# Tuning a nanobody against a MoaD/ThiS family protein

The target is a MoaD/ThiS family protein, or possibly one domain of it, from a Desulfurococcaceae archaeon. The site spans a helical face and a neighbouring strand and loop.

Target sequence: MVKVRVTYIGSLADVLGLHTEVIEISSDNAVITVGELIKFLCLTRPSFKTFMGSVPLLHVFIDDKEASASDTLKEGDKVTLMPPLYEGG

Starting nanobody: QVQLQESGGGLVQAGGSLRLSCAASGNILSNYIFGWYRQAPGKEREFVAGISSTATLSADSVKGRFTISRDNAKNTVYLQMNSLKPEDTAVYYCAALGASDPGIYWGQGTQVTVSS

The two are predicted to dock like this:
Amino acid sequence: MVKVRVTYIGSLADVLGLHTEVIEISSDNAVITVGELIKFLCLTRPSFKTFMGSVPLLHVFIDDKEASASDTLKEGDKVTLMPPLYEGG
Amino acid sequence: QVQLQESGGGLVQAGGSLRLSCAASGNILSNYIFGWYRQAPGKEREFVAGISSTATLSADSVKGRFTISRDNAKNTVYLQMNSLKPEDTAVYYCAALGASDPGIYWGQGTQVTVSS
């Protein structure tokens, strides 16, 4: 059982209608990857899936350090999801 | 292309159990994630449970009562539903999500009816 707190930044939070949630995932070895978390979020929240298709990338942080899809998560980790910032022309 | 076919639905009394199956065929990749959703009359489709190659997730409303599992050799995903309640009555849909696909693949659905 792995509990992680997910925080959504900026326009992502607006699209989802929430800023944070706790995700509880059952894993045989008590870890999951960032990539698996993202897939589960797409599954639980269709608007997250739609948002992911509308941006070139999504920045993921584990406890303030940027992470990649292959990085692992463990019980109590804090994950922040941040869309790219842009400057209009 | 992925095709999903649900089975195992039916009529069951409250407190009973059912096991739903979702047979997947077509170009299934090992990184696909699968889920079960349900839709009761007059309500929006809601997430029930999901499974990856290594992990599972369940909605709070079914936690402790429903268990999702998969048999990779058969490309089949299961939903074991125990302690069924009338509020579990719905059409249950299997869904699949691949990394490169733009959307979610859906099955045709199977009816589950729980009588009091």

Numbering is sequential along each chain and follows no antibody scheme. On the target, F40 and L43 offer a hydrophobic patch, with charged E24, E36, K39 and K49 around it.

All structures and effects here come from computation, not from experiment. Each mutant is built on and compared with the template, the best design so far. Mutated residues are always the binder's, and their contact partners are the target's.

## 1. I33V/G98P

Q: I33 in CDR1 rests on K39, F40 and L43, while G98 in CDR3 grazes K49. How does I33V/G98P change binding?

A: It leaves predicted binding about as is, and the template stays. The shorter V33 keeps target K39 and L43 but misses F40, and P98 makes no lasting contact.

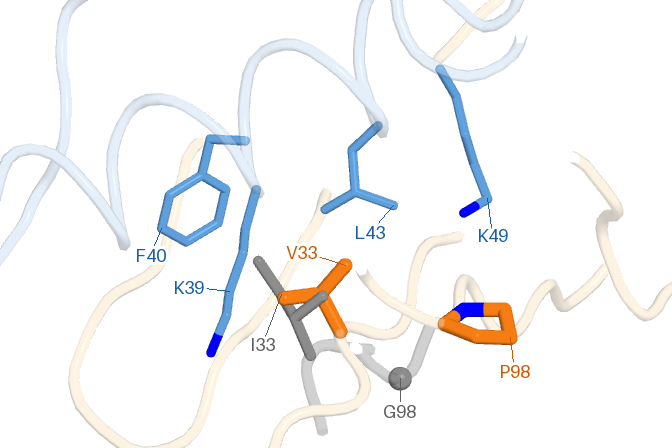
I33V/G98P beside target K39, F40, L43 and K49, with old side chains gray, new ones orange and target residues blue. The close-ups each come from a single predicted structure, whose polar contacts are dashed; the description keeps to bonds found in a majority of the models.

## 2. I33V/G98P/A99L

Q: A99 in CDR3 only brushes K39. Does adding A99L to the previous pair improve binding, or is it a liability?

A: Neither; it is predicted to be neutral. L99 leans on target K39, and V33 reaches F40 again. Binder T54 gains a backbone hydrogen bond to target S27 while binder N31 loses its own to K39, perhaps an even trade.

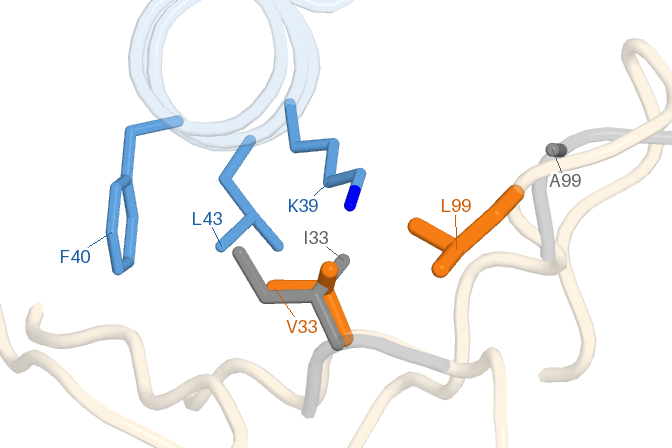
I33V and A99L with target K39, F40 and L43.

## 3. I33L/S52Y

Q: S52 in CDR2 hydrogen-bonds to E36 and, like I33, touches F40. Is I33L/S52Y a good or bad idea?

A: A bad idea; predicted binding drops. Y52 lies against target E36, K39 and F40, but L33 misses F40. Both hydrogen bonds to E36, from binder positions 52 and 54, disappear, as does N31's to K39. The ring may crowd a spot suited to a small hydroxyl.

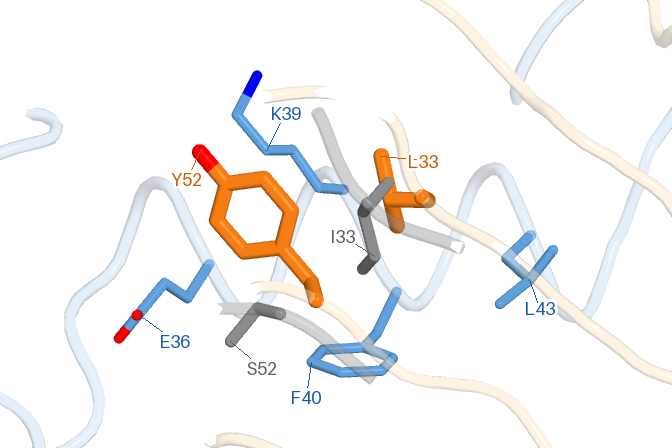
I33L/S52Y with target E36, K39, F40 and L43.

## 4. F34Y/G50L

Q: F34 in CDR1 grazes L43, and G50 in CDR2 grazes F40 and L43. Does F34Y/G50L strengthen the hold?

A: No, modelled binding gets far weaker, with no reliable pose. Glycine may leave room for the target's helix that leucine fills, though F34Y could contribute.

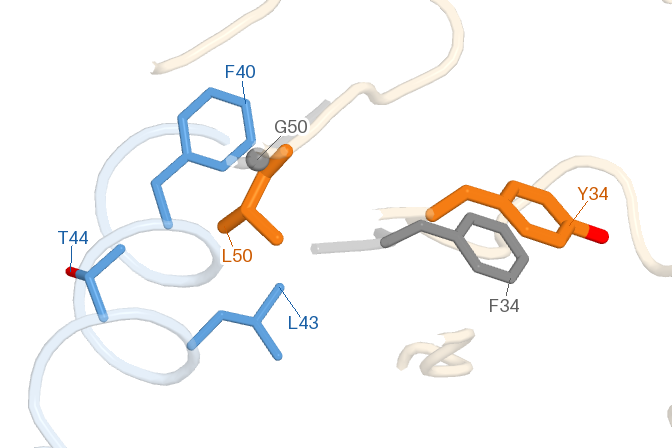
F34Y/G50L near target F40, L43 and T44.

## 5. A55L/L97Q/P102R

Q: A55 in CDR2 sits against S27 and F40. In CDR3, L97 contacts C42 and K49, and P102 brushes K49. Is A55L/L97Q/P102R a weaker or stronger partner?

A: Much weaker, the prediction suggests, and no convincing complex forms. Crowding at 55, lost hydrophobic contact at 97 and a positive charge near target K49 are all plausible causes.

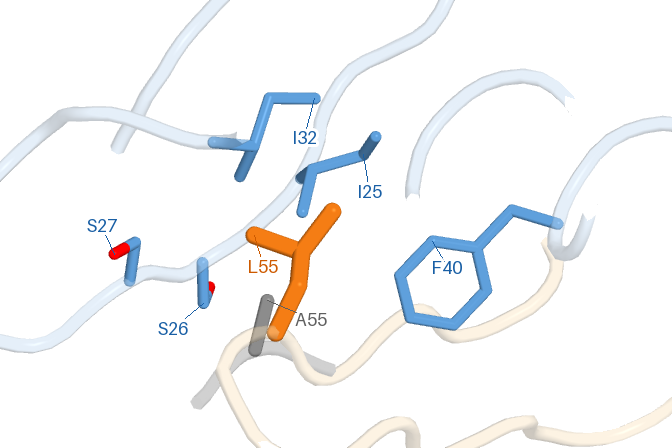
A55L, laid onto the template's pose, with target I25, S26, S27, I32 and F40.

## 6. G50L/L97F

Q: G50 skims F40 and L43, and L97 meets C42 and K49. Does G50L/L97F compromise binding?

A: Yes, severely in the model, which cannot place the binder with confidence. G50L is shared with mutant 4, strengthening the suspicion that position 50 lacks room.

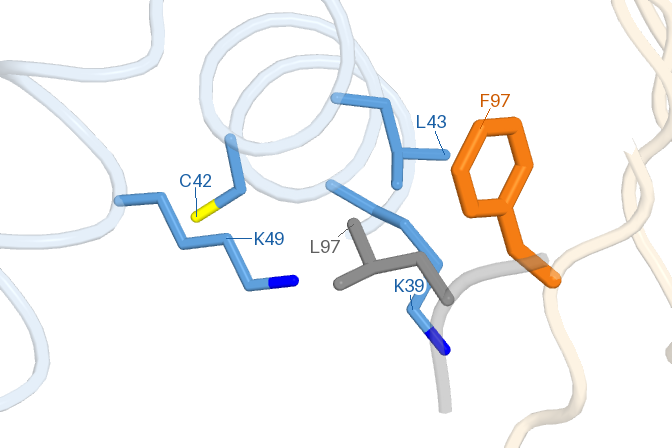
L97F with target K39, C42, L43 and K49.

## 7. G50T/I51Y

Q: G50 and its CDR2 neighbour I51 both lightly touch F40. What does G50T/I51Y do to binding?

A: It sharply erodes predicted binding, and the pose is uncertain. Even threonine may be too large at 50, although the bulky Y51 clouds that reading.

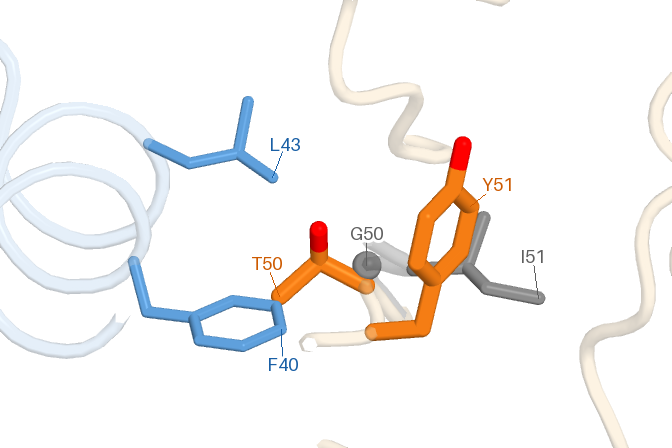
G50T/I51Y, laid onto the template's pose, with target F40 and L43.

## 8. L57Y/D101E

Q: L57 in CDR2 nestles against I25 and F40, while D101 in CDR3 makes a backbone hydrogen bond to K49. Is L57Y/D101E an improvement or a liability?

A: It is a large predicted liability, leaving no dependable pose. Leucine may fit between the target's strand and helix better than tyrosine, but D101E's share is unknown.

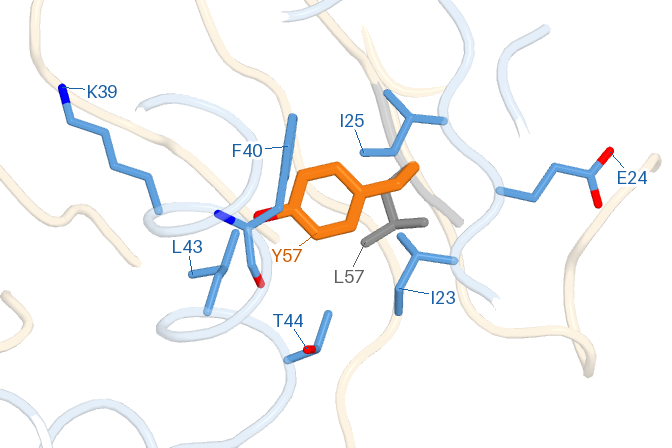
L57Y, laid onto the template's pose, with target I23, E24, I25, K39, F40, L43 and T44.

## 9. N31G/T56S

Q: N31 in CDR1 and T56 in CDR2 hydrogen-bond through their backbones to K39 and S26, respectively. Is N31G/T56S a good or bad idea?

A: Neither, really; predicted binding holds steady, and the template stays. Both bonds survive, probably because neither needs the side chain.

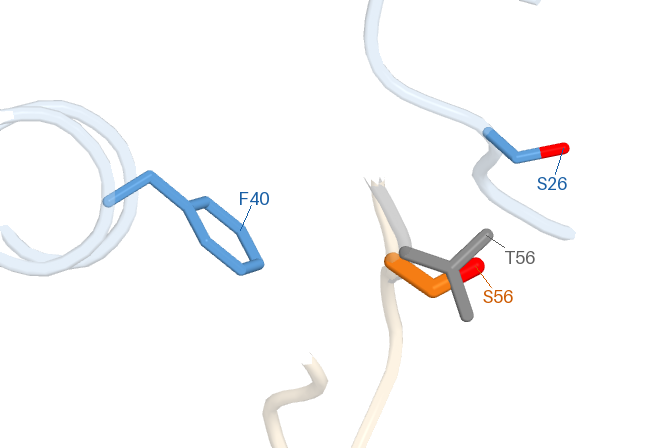
T56S with target S26 and F40.

## 10. I33W/L97Q

Q: I33 covers K39, F40 and L43, and L97 touches C42 and K49. Does I33W/L97Q tighten the grip?

A: No, computed binding is far weaker, without a settled pose. Tryptophan may overfill position 33, though L97Q also appears in the similarly affected mutant 5.

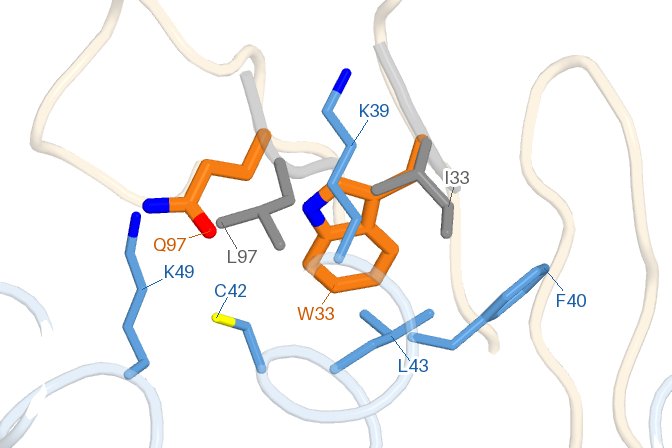
I33W/L97Q, laid onto the template's pose, with target K39, F40, C42, L43 and K49.

## 11. S52G/T54S/L57N

Q: In CDR2, S52 and T54 hydrogen-bond to E36, and L57 lies on I25 and F40. Is S52G/T54S/L57N a weaker or stronger partner?

A: Far weaker, by prediction, and no credible pose emerges. Removing a hydroxyl and making a hydrophobic contact polar may undermine two anchors at once.

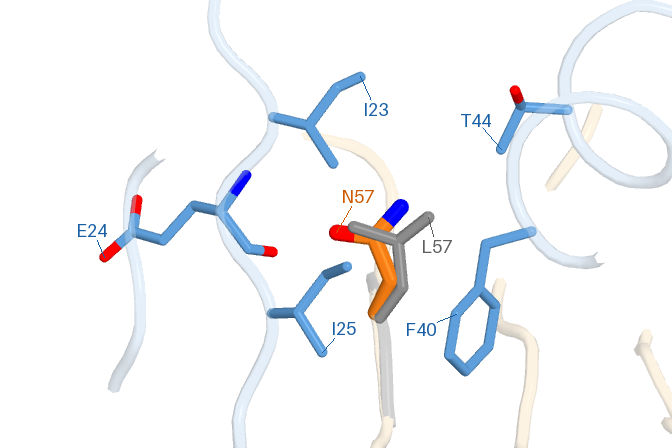
L57N, laid onto the template's pose, with target I23, E24, I25, F40 and T44.

## 12. L97T/G98E/G103N

Q: In CDR3, L97 rests on C42 and K49, while G98 and G103 skim K49. Does L97T/G98E/G103N compromise binding?

A: No, predicted binding is intact but no better, so the template stays. T97 and the E98 backbone hydrogen-bond to target K49, which N103 only brushes. Other contacts shift, including a gain at target P46 and losses at K39 and F40. Polar bonds may compensate for leucine's lost packing.

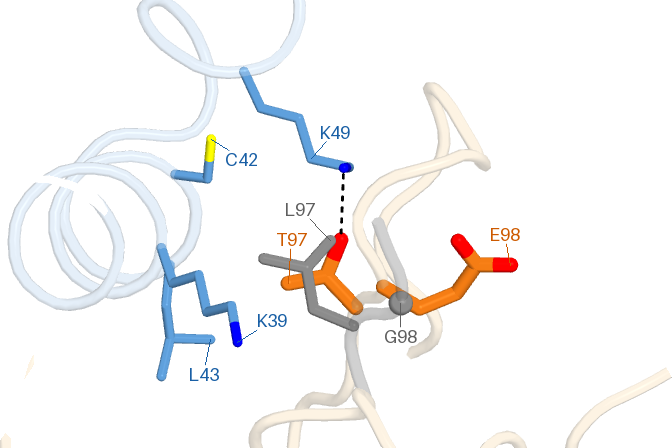
L97T and G98E with target K39, C42, L43 and K49.

## 13. S53L/L97F/P102K

Q: S53 in CDR2 grazes E36, L97 contacts C42 and K49, and P102 grazes K49. How does S53L/L97F/P102K change binding?

A: It erodes predicted binding. F97 keeps target K49 but loses C42, L53 and K102 find no steady partner, and binder D101 loses its bond to K49. As with arginine in mutant 5, a positive charge at 102 may be unwelcome.

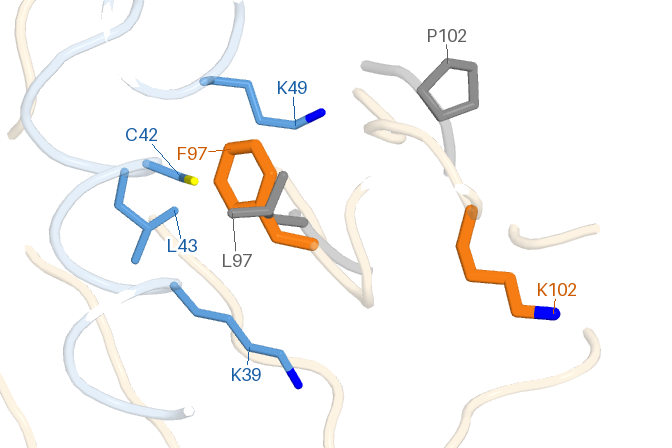
L97F and P102K with target K39, C42, L43 and K49.

## 14. I33V/I104M

Q: I33 touches K39, F40 and L43, while I104 in CDR3 has no regular partner. Is I33V/I104M an improvement or a liability?

A: It improves predicted binding and becomes the template. M104 reaches target K49, although V33 misses F40 and binder D101 loses its bond to K49. Flexible methionine may suit lysine's hydrocarbon stem. I33V's earlier neutral pairings point toward I104M without isolating it.

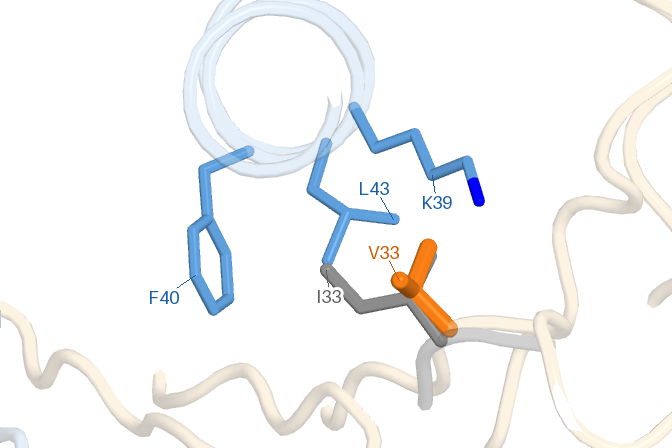
I33V with target K39, F40 and L43.

## 15. S53A/P102V/G103D

Q: In the new template, S53 brushes E36, P102 has a backbone hydrogen bond to K49, and G103 brushes K49. Is S53A/P102V/G103D a good or bad idea?

A: A good idea; predicted affinity rises, and all three carry forward. A53 and V102 keep those contacts, while D103 has no stable partner. Binder G98 gains a backbone hydrogen bond to target K39, so CDR3 may be settling differently.

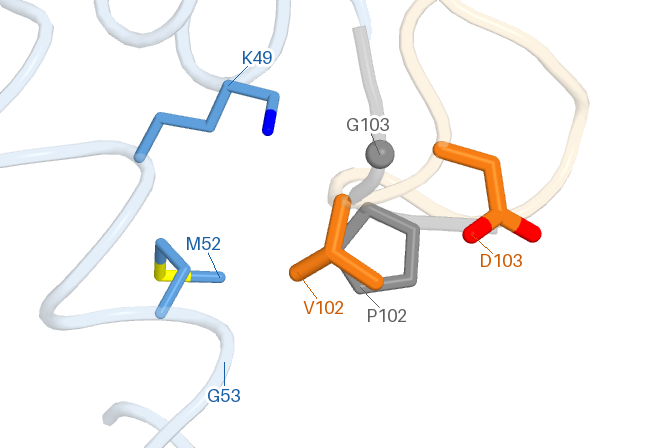
P102V and G103D with target K49, M52 and G53.

## 16. L29I/A99L/D101N

Q: L29 in CDR1 has no steady contact, A99 grazes K39, and D101 now skims I38, K39, C42, K49 and M52. Does L29I/A99L/D101N strengthen the hold?

A: Yes, modelled binding strengthens, making this the template. N101 forms a backbone hydrogen bond to target K39, and binder V102 settles onto target M52 and G53. I29 stays clear and L99 only grazes K39. Removing a charge may let the loop sit closer, though no mutation is isolated.

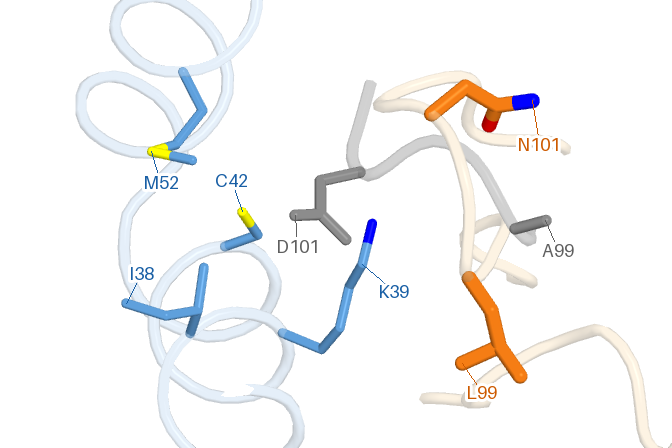
A99L and D101N with target I38, K39, C42 and M52.

## 17. T54K/L97V

Q: T54 hydrogen-bonds to E36, and L97 now lies against K39, C42 and L43. Is T54K/L97V a weaker or stronger partner?

A: Far weaker, according to the model. K54 abandons target E36 for A30 and a backbone bond to S27, and V97 misses C42. Despite a few gains, binder V33, L57 and G98 lose target L43, I25 and K39, respectively. An opposite charge apparently need not replace a well-placed hydroxyl, though L97V may share the blame.

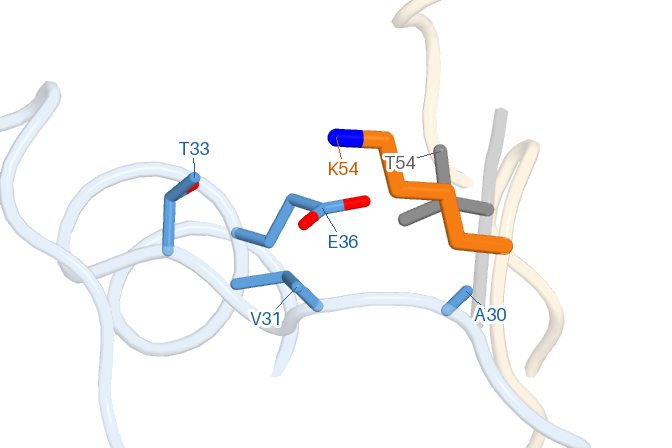
T54K with target A30, V31, T33 and E36.

## 18. G98W/S100W

Q: In CDR3, G98 bonds to K39 through its backbone, and S100 grazes K39. Does G98W/S100W compromise binding?

A: No, predicted binding is about the same, and the template stays. Both contacts persist, with only minor packing changes elsewhere. The rings probably point away from the target.

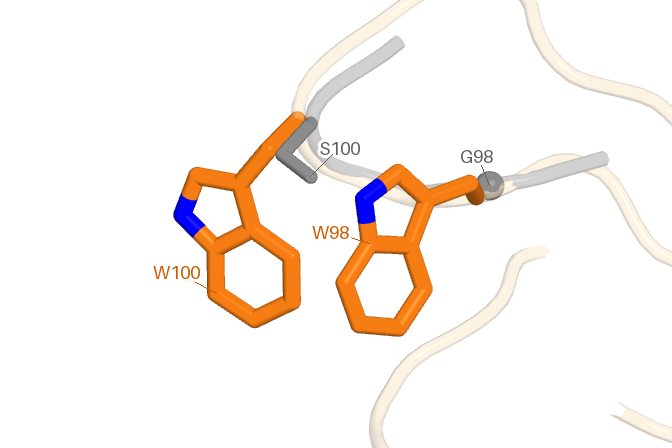
G98W/S100W, with no target residue close enough to draw.

## What this target wants

The best design is mutant 16, carrying L29I/I33V/S53A/A99L/D101N/P102V/G103D/I104M. It has a confidently modelled interface and is predicted to bind far better than the start.

Final sequence: QVQLQESGGGLVQAGGSLRLSCAASGNIISNYVFGWYRQAPGKEREFVAGISATATLSADSVKGRFTISRDNAKNTVYLQMNSLKPEDTAVYYCAALGLSNVDMYWGQGTQVTVSS

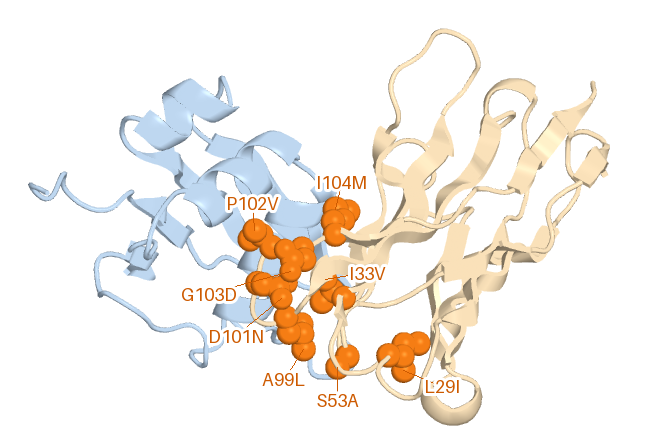
The final complex, with the target pale blue, the binder pale orange and side chains that differ from the start as orange spheres.

The predictions favor modest hydrophobic side chains over the target's central patch: binder V33 and L97 on L43, and A55 and L57 on F40. Small hydroxyls at binder 52 and 54 suit target E36, while binder T56 pairs its backbone with S26. In the unchanged framework, Y37 and F47 hold target L43, and K63 forms a salt bridge with E24.

In CDR3, the predictions favor backbone hydrogen bonds from G98 and N101 to target K39 and from V102 to K49. Nonpolar side chains complete the fit, with V102 on target M52 and G53, and M104 on K49.

They disfavor replacing binder G50, aromatic bulk at 33, 52, 57 or 97, a polar residue at 57, and positive charge at 54 or 102. Each warning comes from combined mutations, so it remains an inference.